The target is a type II toxin-antitoxin system RelE/ParE family toxin from Rhizobium: MKLRYTQRAAHELDEISLYFLDHNPRAGEDFFAALDLLFSHLKIMPALGRSTKVANVRVLVVPRYPYRIFYLAEANTISILSVFHTARDPGTAPAD

The starting design is a 71-residue minibinder: MIPALIKLYDETIAEINALRKDPAKLTKAAFDKLADKAADAIRRLRAAGADESMVIQKIIKVDRLWGSFGQ

This is the structural model for those sequences.
């Protein structure tokens, strides 16, 4: 099982890293350690997150952190689609 | 076909929002049907090679609306 990041997810993780470095570097270390462990579990159990209405797209919450991970689970690949703080949900834009 | 699929998604989102404002018509079945229609539009956008970040944003929006059902 391979794990990859979309450009969106990679950019979001870089921004999260910079945020933690500026505000709380120790919490950042703990967050990314938790994230690495979560991703290792995801490779073993792709159905770990809850399902969404979009086929093969699932959602996880990072343990102890209010961050959501949207990911696509396919036959041999986990694609991390987006990682964001739940208070900063990008789906809430009022673009009707 | 991508512009047409974006329009279909946007119209479906508008229908979901209109449904949420009408408690007499707001049922799980009606909501599920519209959410499934939006998800199908997203699936078709992905298959057509639409911009990945745009597709992801639409996925998140549908999930947020779905999670807010009954609020």
């Amino acid at each position: 099982m391979k794990l990859r990041y979309t450009q969106r997810a990679a950019h979001e993780l870089d921004e999260i890293s910079l945020y933690f470095l500026d505000h709380n570097p120790r919490a950042g270390e703990d967050f990314f350690a938790a994230l690495d462990l979560l991703f290792s579990h995801l490779k073993i159990m792709p159905a770990l997150g809850r399902s969404t209405k979009v086929a093969n797209v699932r959602v996880l919450v990072v343990p102890r952190y209010p961050y959501r991970i949207f990911y696509l689970a396919e036959a041999n690949t986990i694609s991390i689609l987006s990682v964001f703080h739940t208070a900063r949900d990008p789906g809430t834009a009022p673009a009707d | 076909m991508i512009p047409a699929l974006i329009k279909l998604y946007d119209e479906t989102i508008a229908e979901i929002n209109a449904l949420r404002k009408d408690p007499a018509k707001l049922t799980k079945a009606a909501f599920d049907k519209l959410a499934d229609k939006a998800a199908d539009a997203i699936r078709r956008l992905r298959a057509a090679g639409a911009d990945e970040s745009m597709v992801i944003q639409k996925i998140i929006k549908v999930d947020r609306l779905w999670g807010s059902f009954g609020q």

The binder's second and third helices face target strands bearing Val57, Phe70, Leu81 and Phe84, flanked by Arg8 and a loop carrying Arg50, Lys53 and Val54. All structures and binding effects here are computed estimates that only experiments could confirm. Mutations are always in the binder, and the residues they touch are the target's. Each variant is built from and compared with the current lead, initially the starting design.

What's the likely effect of p.Ile42Ala with p.Ile60Tyr, where Ile42 touches target Val54 and Ile60 touches Phe70, Phe84 and Pro90? Likely a large loss in binding. No reliable pose emerges; alanine may leave a gap, while tyrosine may crowd the phenylalanines.

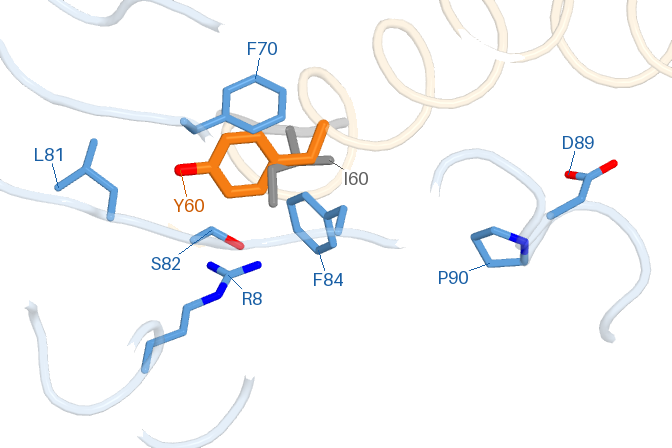
Mutation p.Ile60Tyr near target Phe70 and Phe84, with the old side chain gray, the new one orange and target residues blue. In every panel, a dashed line is a polar contact in that particular model; some don't hold up in repeat predictions, and the text doesn't count them.

Is a variant with p.Asp36Glu, p.Ser53Trp, p.Ile60Trp and p.Arg64His likely to gain or lose affinity? Asp36 and Arg64 form salt bridges with target Lys53 and Asp89, Ser53 hydrogen-bonds to Arg8, and Ile60 meets the phenylalanines. It is likely to lose much affinity. Its placement is uncertain, perhaps because two tryptophans are too bulky.

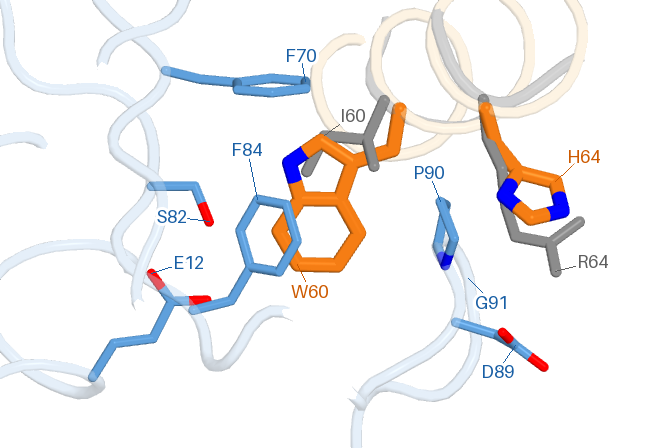
Mutations p.Ile60Trp and p.Arg64His near target Phe70, Phe84 and Asp89.

Does p.Ala35Arg with p.Ile56Thr enhance binding, given that Ala35 rests against target Lys53 and Ile56 against Thr6, Arg8 and Leu81? No, predicted binding falls sharply, with no convincing complex. Arginine may repel Lys53, and threonine offers Leu81 less nonpolar surface.

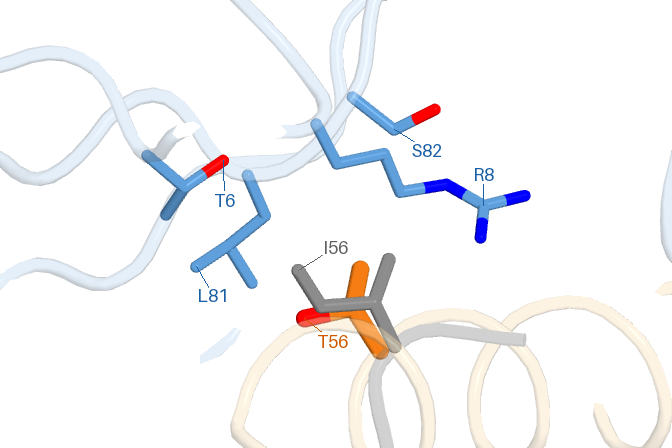
Mutation p.Ile56Thr, overlaid on the lead's pose, near target Thr6, Arg8 and Leu81.

Do p.Ile42Leu, p.Arg46Glu, p.Ile60Asn and p.Arg64Glu together hurt or help? Ile42 touches target Val54, Arg46 grazes Leu72 and Glu74, Ile60 meets the phenylalanines, and Arg64 pairs with Asp89. They hurt predicted binding badly, leaving the pose unresolved. A polar asparagine against aromatic rings is one plausible cause among several.

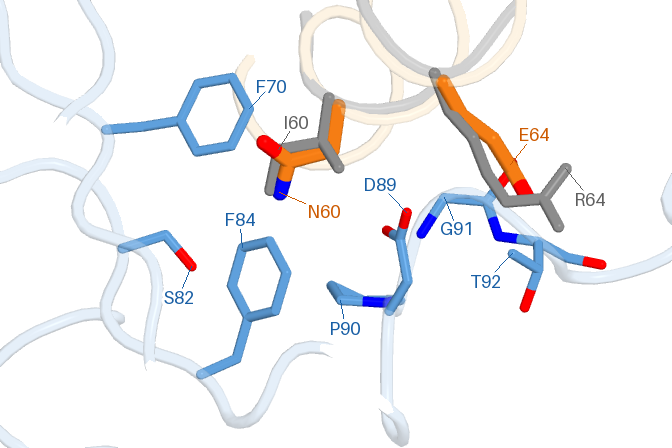
Mutations p.Ile60Asn and p.Arg64Glu, overlaid on the lead's pose, near target Phe70, Phe84 and Asp89.

What's the likely effect of p.Asp36Glu with p.Arg64Gln, at the salt bridges to target Lys53 and Asp89? Likely a loss in binding. Glu36 keeps its bridge, Gln64 hydrogen-bonds to Asp89 and touches Pro90, and binder Ile59 loses Phe70. That lost packing may matter, though neither mutation can be singled out.

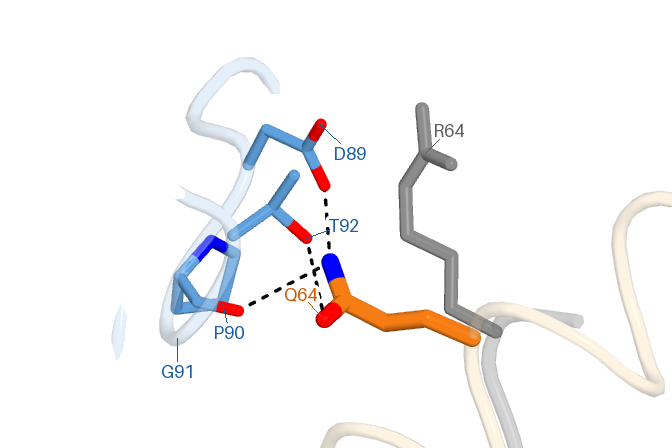
Mutation p.Arg64Gln near target Asp89 and Pro90.

Are p.Ile42Leu and p.Asp63Thr likely to gain or lose affinity, where Ile42 meets target Val54 and Asp63 pairs with Arg50 while touching Thr52 and Phe70? The pair is likely to lose a great deal. No dependable pose is found; threonine cannot balance Arg50's charge, and leucine may fit differently.

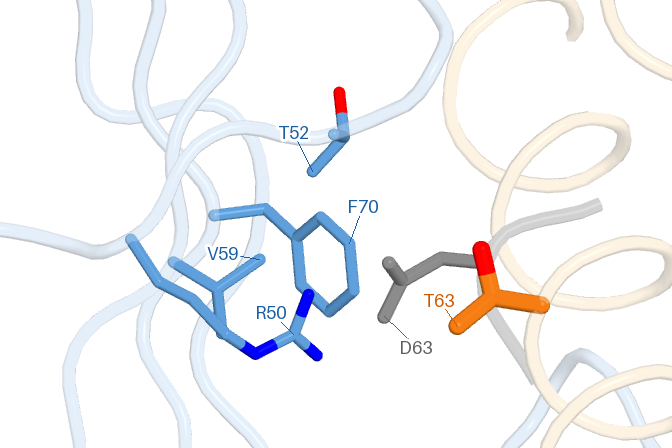
Mutation p.Asp63Thr, overlaid on the lead's pose, near target Arg50, Thr52 and Phe70.

Does p.Arg46Lys with p.Ile60Ser enhance binding, when Arg46 only brushes target Leu72 and Glu74 and Ile60 lies against Phe70, Phe84 and Pro90? No, it greatly reduces predicted binding. The binder finds no clear position, possibly because small, polar serine leaves the aromatic patch uncovered.

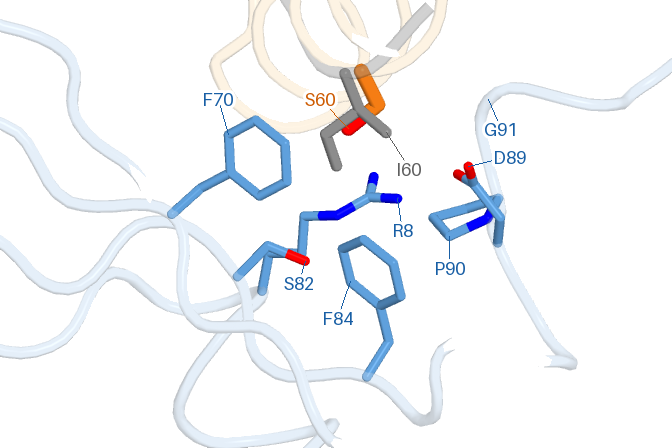
Mutation p.Ile60Ser, overlaid on the lead's pose, near target Phe70, Phe84 and Pro90.

Does p.Arg46Tyr with p.Glu52Asp hurt or help, with Arg46 skimming target Leu72 and Glu74 and Glu52 touching Thr6? It hurts severely in the prediction, and no trustworthy pose remains. These modest contacts do not explain so large a drop.

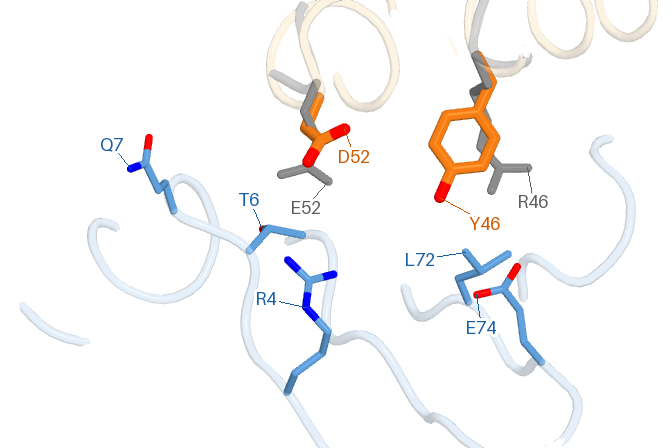
Mutations p.Arg46Tyr and p.Glu52Asp, overlaid on the lead's pose, near target Arg4, Thr6 and Glu74.

What's the likely effect of p.Ser53Asp with p.Gly67Glu, where Ser53 hydrogen-bonds to target Arg8 and Gly67 has no steady partner? Likely a gain in binding, and this variant becomes the current lead. Asp53 forms a salt bridge with Arg8, and Glu67 with Arg50 and Arg68. Both acids plausibly complement the site's positive charge, though their shares are unknown.

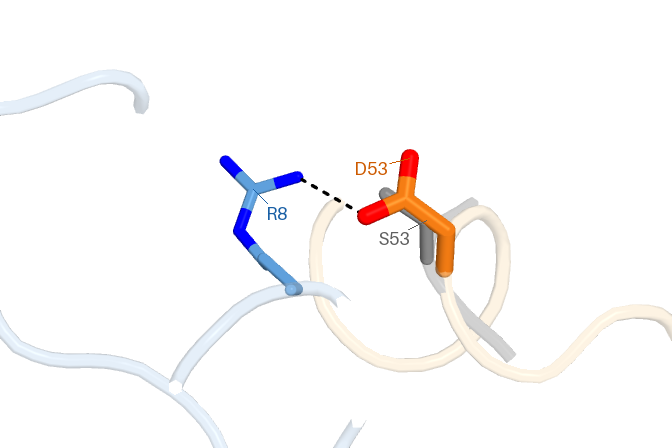
Mutation p.Ser53Asp beside target Arg8.

Is p.Ile60Leu with p.Trp66Arg likely to gain or lose affinity, given that Ile60 touches target Phe70 and Phe84 and Trp66 leans on Lys53? It is likely to lose affinity. The binder adopts a different pose, with Leu60 grazing Leu72 and Leu81 and Arg66 hydrogen-bonding to Gln7. Leucine's shape or repulsion between arginine and Lys53 could drive the shift.

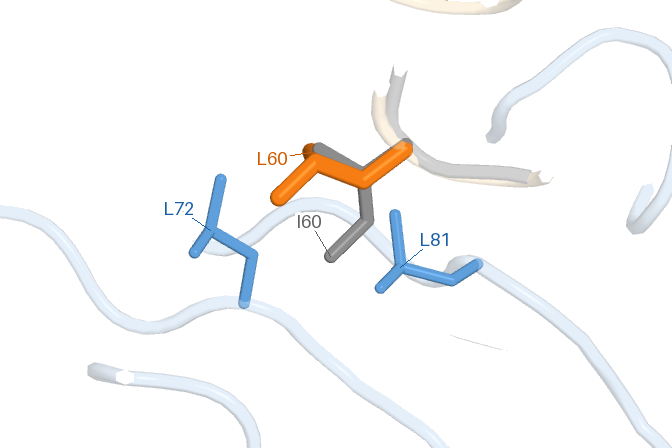
Mutation p.Ile60Leu near target Leu72 and Leu81, with the old binder overlaid on the new pose.

Do p.Asp32Asn, p.Ala35Met, p.Arg46Lys and p.Ile59Asn enhance binding? Asp32 pairs with target Lys53, Ala35 touches it, Arg46 now pairs with Glu74, and Ile59 contacts Val54, Val57 and Phe70. No, predicted binding drops steeply, without a credible pose. Removing an acid and making a hydrophobic contact polar could both contribute.

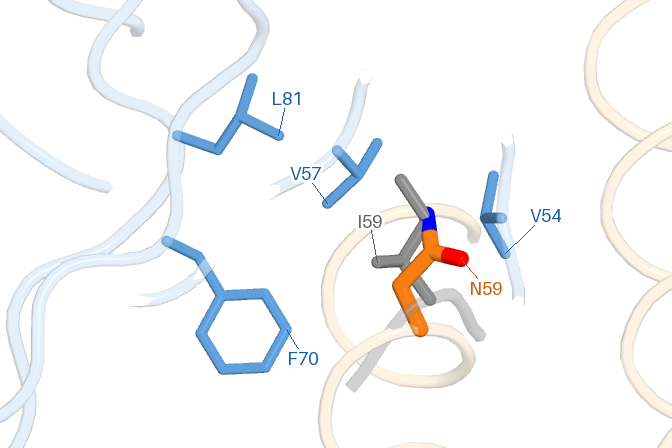
Mutation p.Ile59Asn near target Val54, Val57 and Phe70.

Does p.Asp53Asn with p.Ile56Asp hurt or help, where Asp53 pairs with target Arg8 and Ile56 touches Thr6, Arg8 and Leu81? It hurts predicted binding greatly, and the complex is poorly defined. Asparagine gives up the charge pair, while aspartate probably suits nonpolar Leu81 badly.

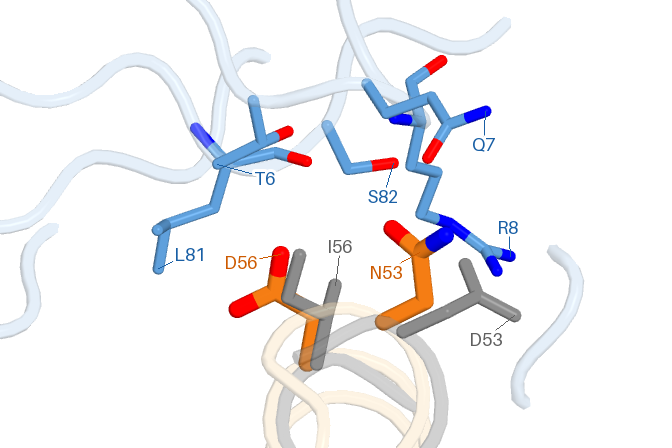
Mutations p.Ile56Asp and p.Asp53Asn, overlaid on the lead's pose, near target Arg8 and Leu81.

What's the likely effect of p.Ala35Ile, p.Gln57Lys, p.Lys61Tyr and p.Arg64Glu? Ala35 touches target Lys53, Gln57 and Lys61 brush Arg8 and Gly91 respectively, and Arg64 pairs with Asp89 and touches Thr92. Likely a gain in binding, so all four enter the current lead. Ile35 still meets Lys53, Lys57 touches Arg8, Glu64 touches Pro90, and Tyr61 has no steady partner. Binder Trp66 and Glu67 add packing against Thr52 and Arg50. That may outweigh the like charges now beside Arg8 and Asp89, but the contacts explain the gain poorly. Arg64's bridge appears dispensable here.

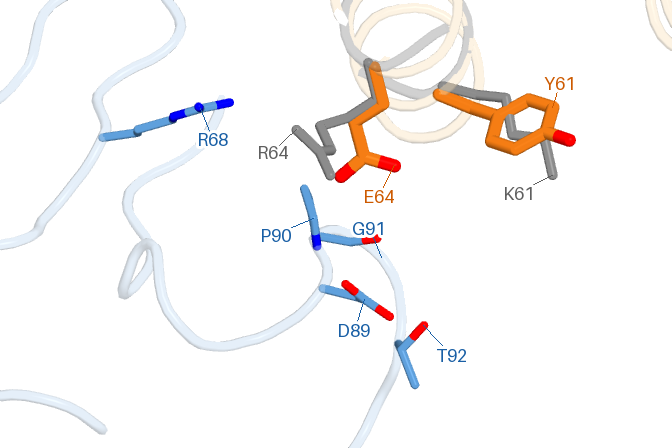
Mutations p.Arg64Glu and p.Lys61Tyr near target Asp89, Pro90 and Gly91.

Is p.Ile59Val with p.Asp63Asn likely to gain or lose affinity, where Ile59 contacts target Val54, Val57 and Phe70 and Asp63 pairs with Arg50? It is likely to lose affinity. Val59 keeps both valines but misses Phe70, and Asn63 touches Thr52 and Phe70 without the salt bridge. The packing just gained by Trp66 and Glu67 also disappears. Both length and charge may matter.

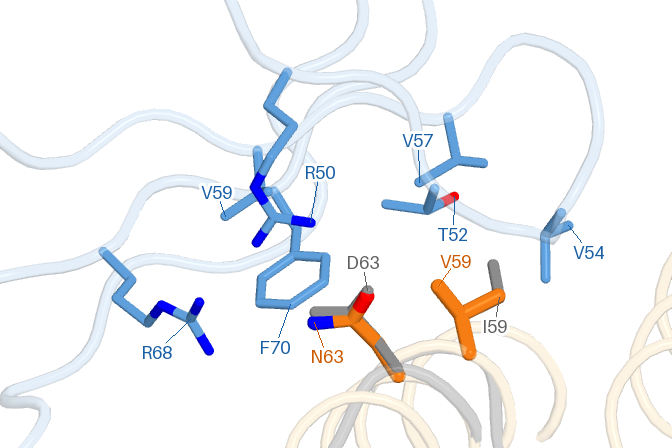
Mutations p.Asp63Asn and p.Ile59Val near target Arg50, Val54, Val57 and Phe70.

Do p.Glu52Asn, p.Asp53Gln, p.Ile60Lys and p.Asp63Arg enhance binding? The three acids pair with target Arg4, Arg8 and Arg50 respectively, and Ile60 covers the phenylalanines. No, they reduce predicted binding drastically, and no pose is convincing. Trading three acids away and adding two positive charges probably clashes with this basic surface.

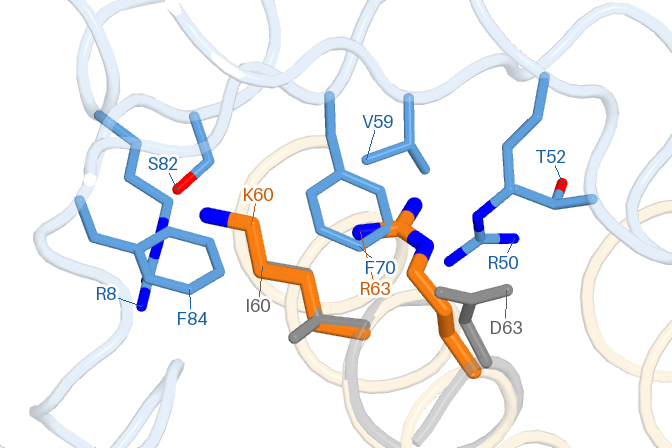
Mutations p.Asp63Arg and p.Ile60Lys, overlaid on the lead's pose, near target Arg50, Phe70 and Phe84.

Does p.Ile59Arg with p.Glu67Arg hurt or help, where Ile59 sits against target Val54, Val57 and Phe70 and Glu67 pairs with Arg50 and Arg68? It hurts predicted binding heavily, leaving placement uncertain. One arginine would presumably bury a charge, and the other would face like charges.

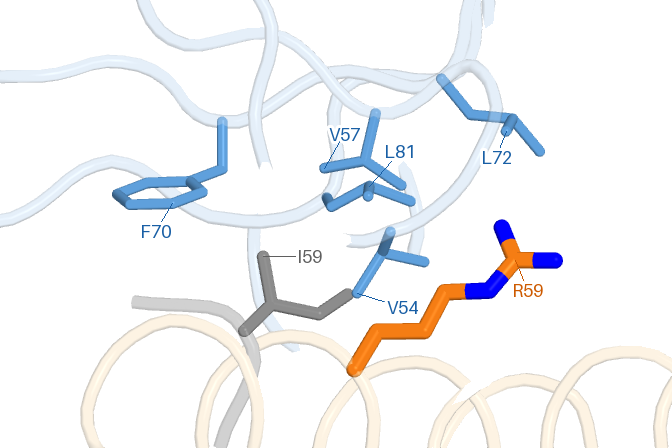
Mutation p.Ile59Arg near target Val54, Val57 and Phe70.

What's the likely effect of p.Ala4Glu with p.Trp66Asp, where Ala4 in the first helix has no steady partner and Trp66 touches target Thr52 and Lys53? Likely a gain in binding, making this the current lead. Asp66 forms a salt bridge with Lys53, while Glu4 makes no steady contact. Binder Asp36 loses its bridge to Lys53, Glu67 loses Arg68, and Glu64 is no longer close to Asp89. The new charge pair may explain the gain, though Asp66 is never tested alone.

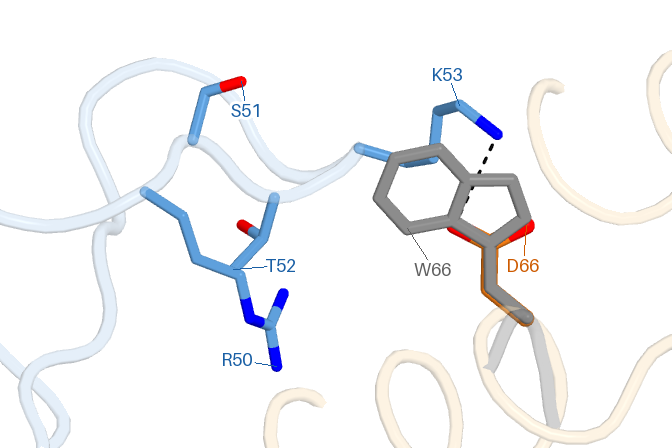
Mutation p.Trp66Asp near target Thr52 and Lys53.

That variant is the best overall, with a confidently modelled interface and far better predicted binding than the start. It carries p.Ala4Glu, p.Ala35Ile, p.Ser53Asp, p.Gln57Lys, p.Lys61Tyr, p.Arg64Glu, p.Trp66Asp and p.Gly67Glu: MIPELIKLYDETIAEINALRKDPAKLTKAAFDKLIDKAADAIRRLRAAGADEDMVIKKIIYVDELDESFGQ

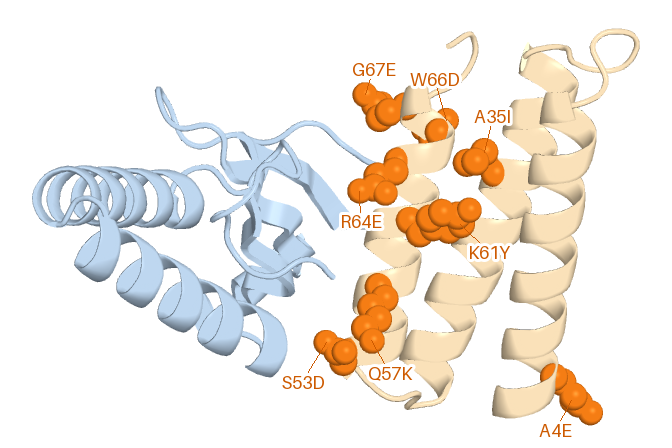
The final complex, with the target pale blue, the binder pale orange and side chains that differ from the start as orange spheres.

The predictions favor a hydrophobic center ringed by acids, although mutations always come in groups, so each position's preference is an inference. The center is four binder isoleucines: Ile42 against target Val54, Ile56 against Leu81, Ile59 against Val54, Val57 and Phe70, and Ile60 against Phe70 and Phe84. Around it, binder Glu52 pairs with target Arg4, Asp53 with Arg8, Asp63 and Glu67 with Arg50, and Asp32 and Asp66 with Lys53. Binder Arg46 supplies the opposite charge for target Glu74, while position 64 need not be positive. The predictions argue against shrinking, enlarging or reshaping the central isoleucines, making them polar, neutralizing the acids, or placing arginine opposite target Arg50 and Lys53.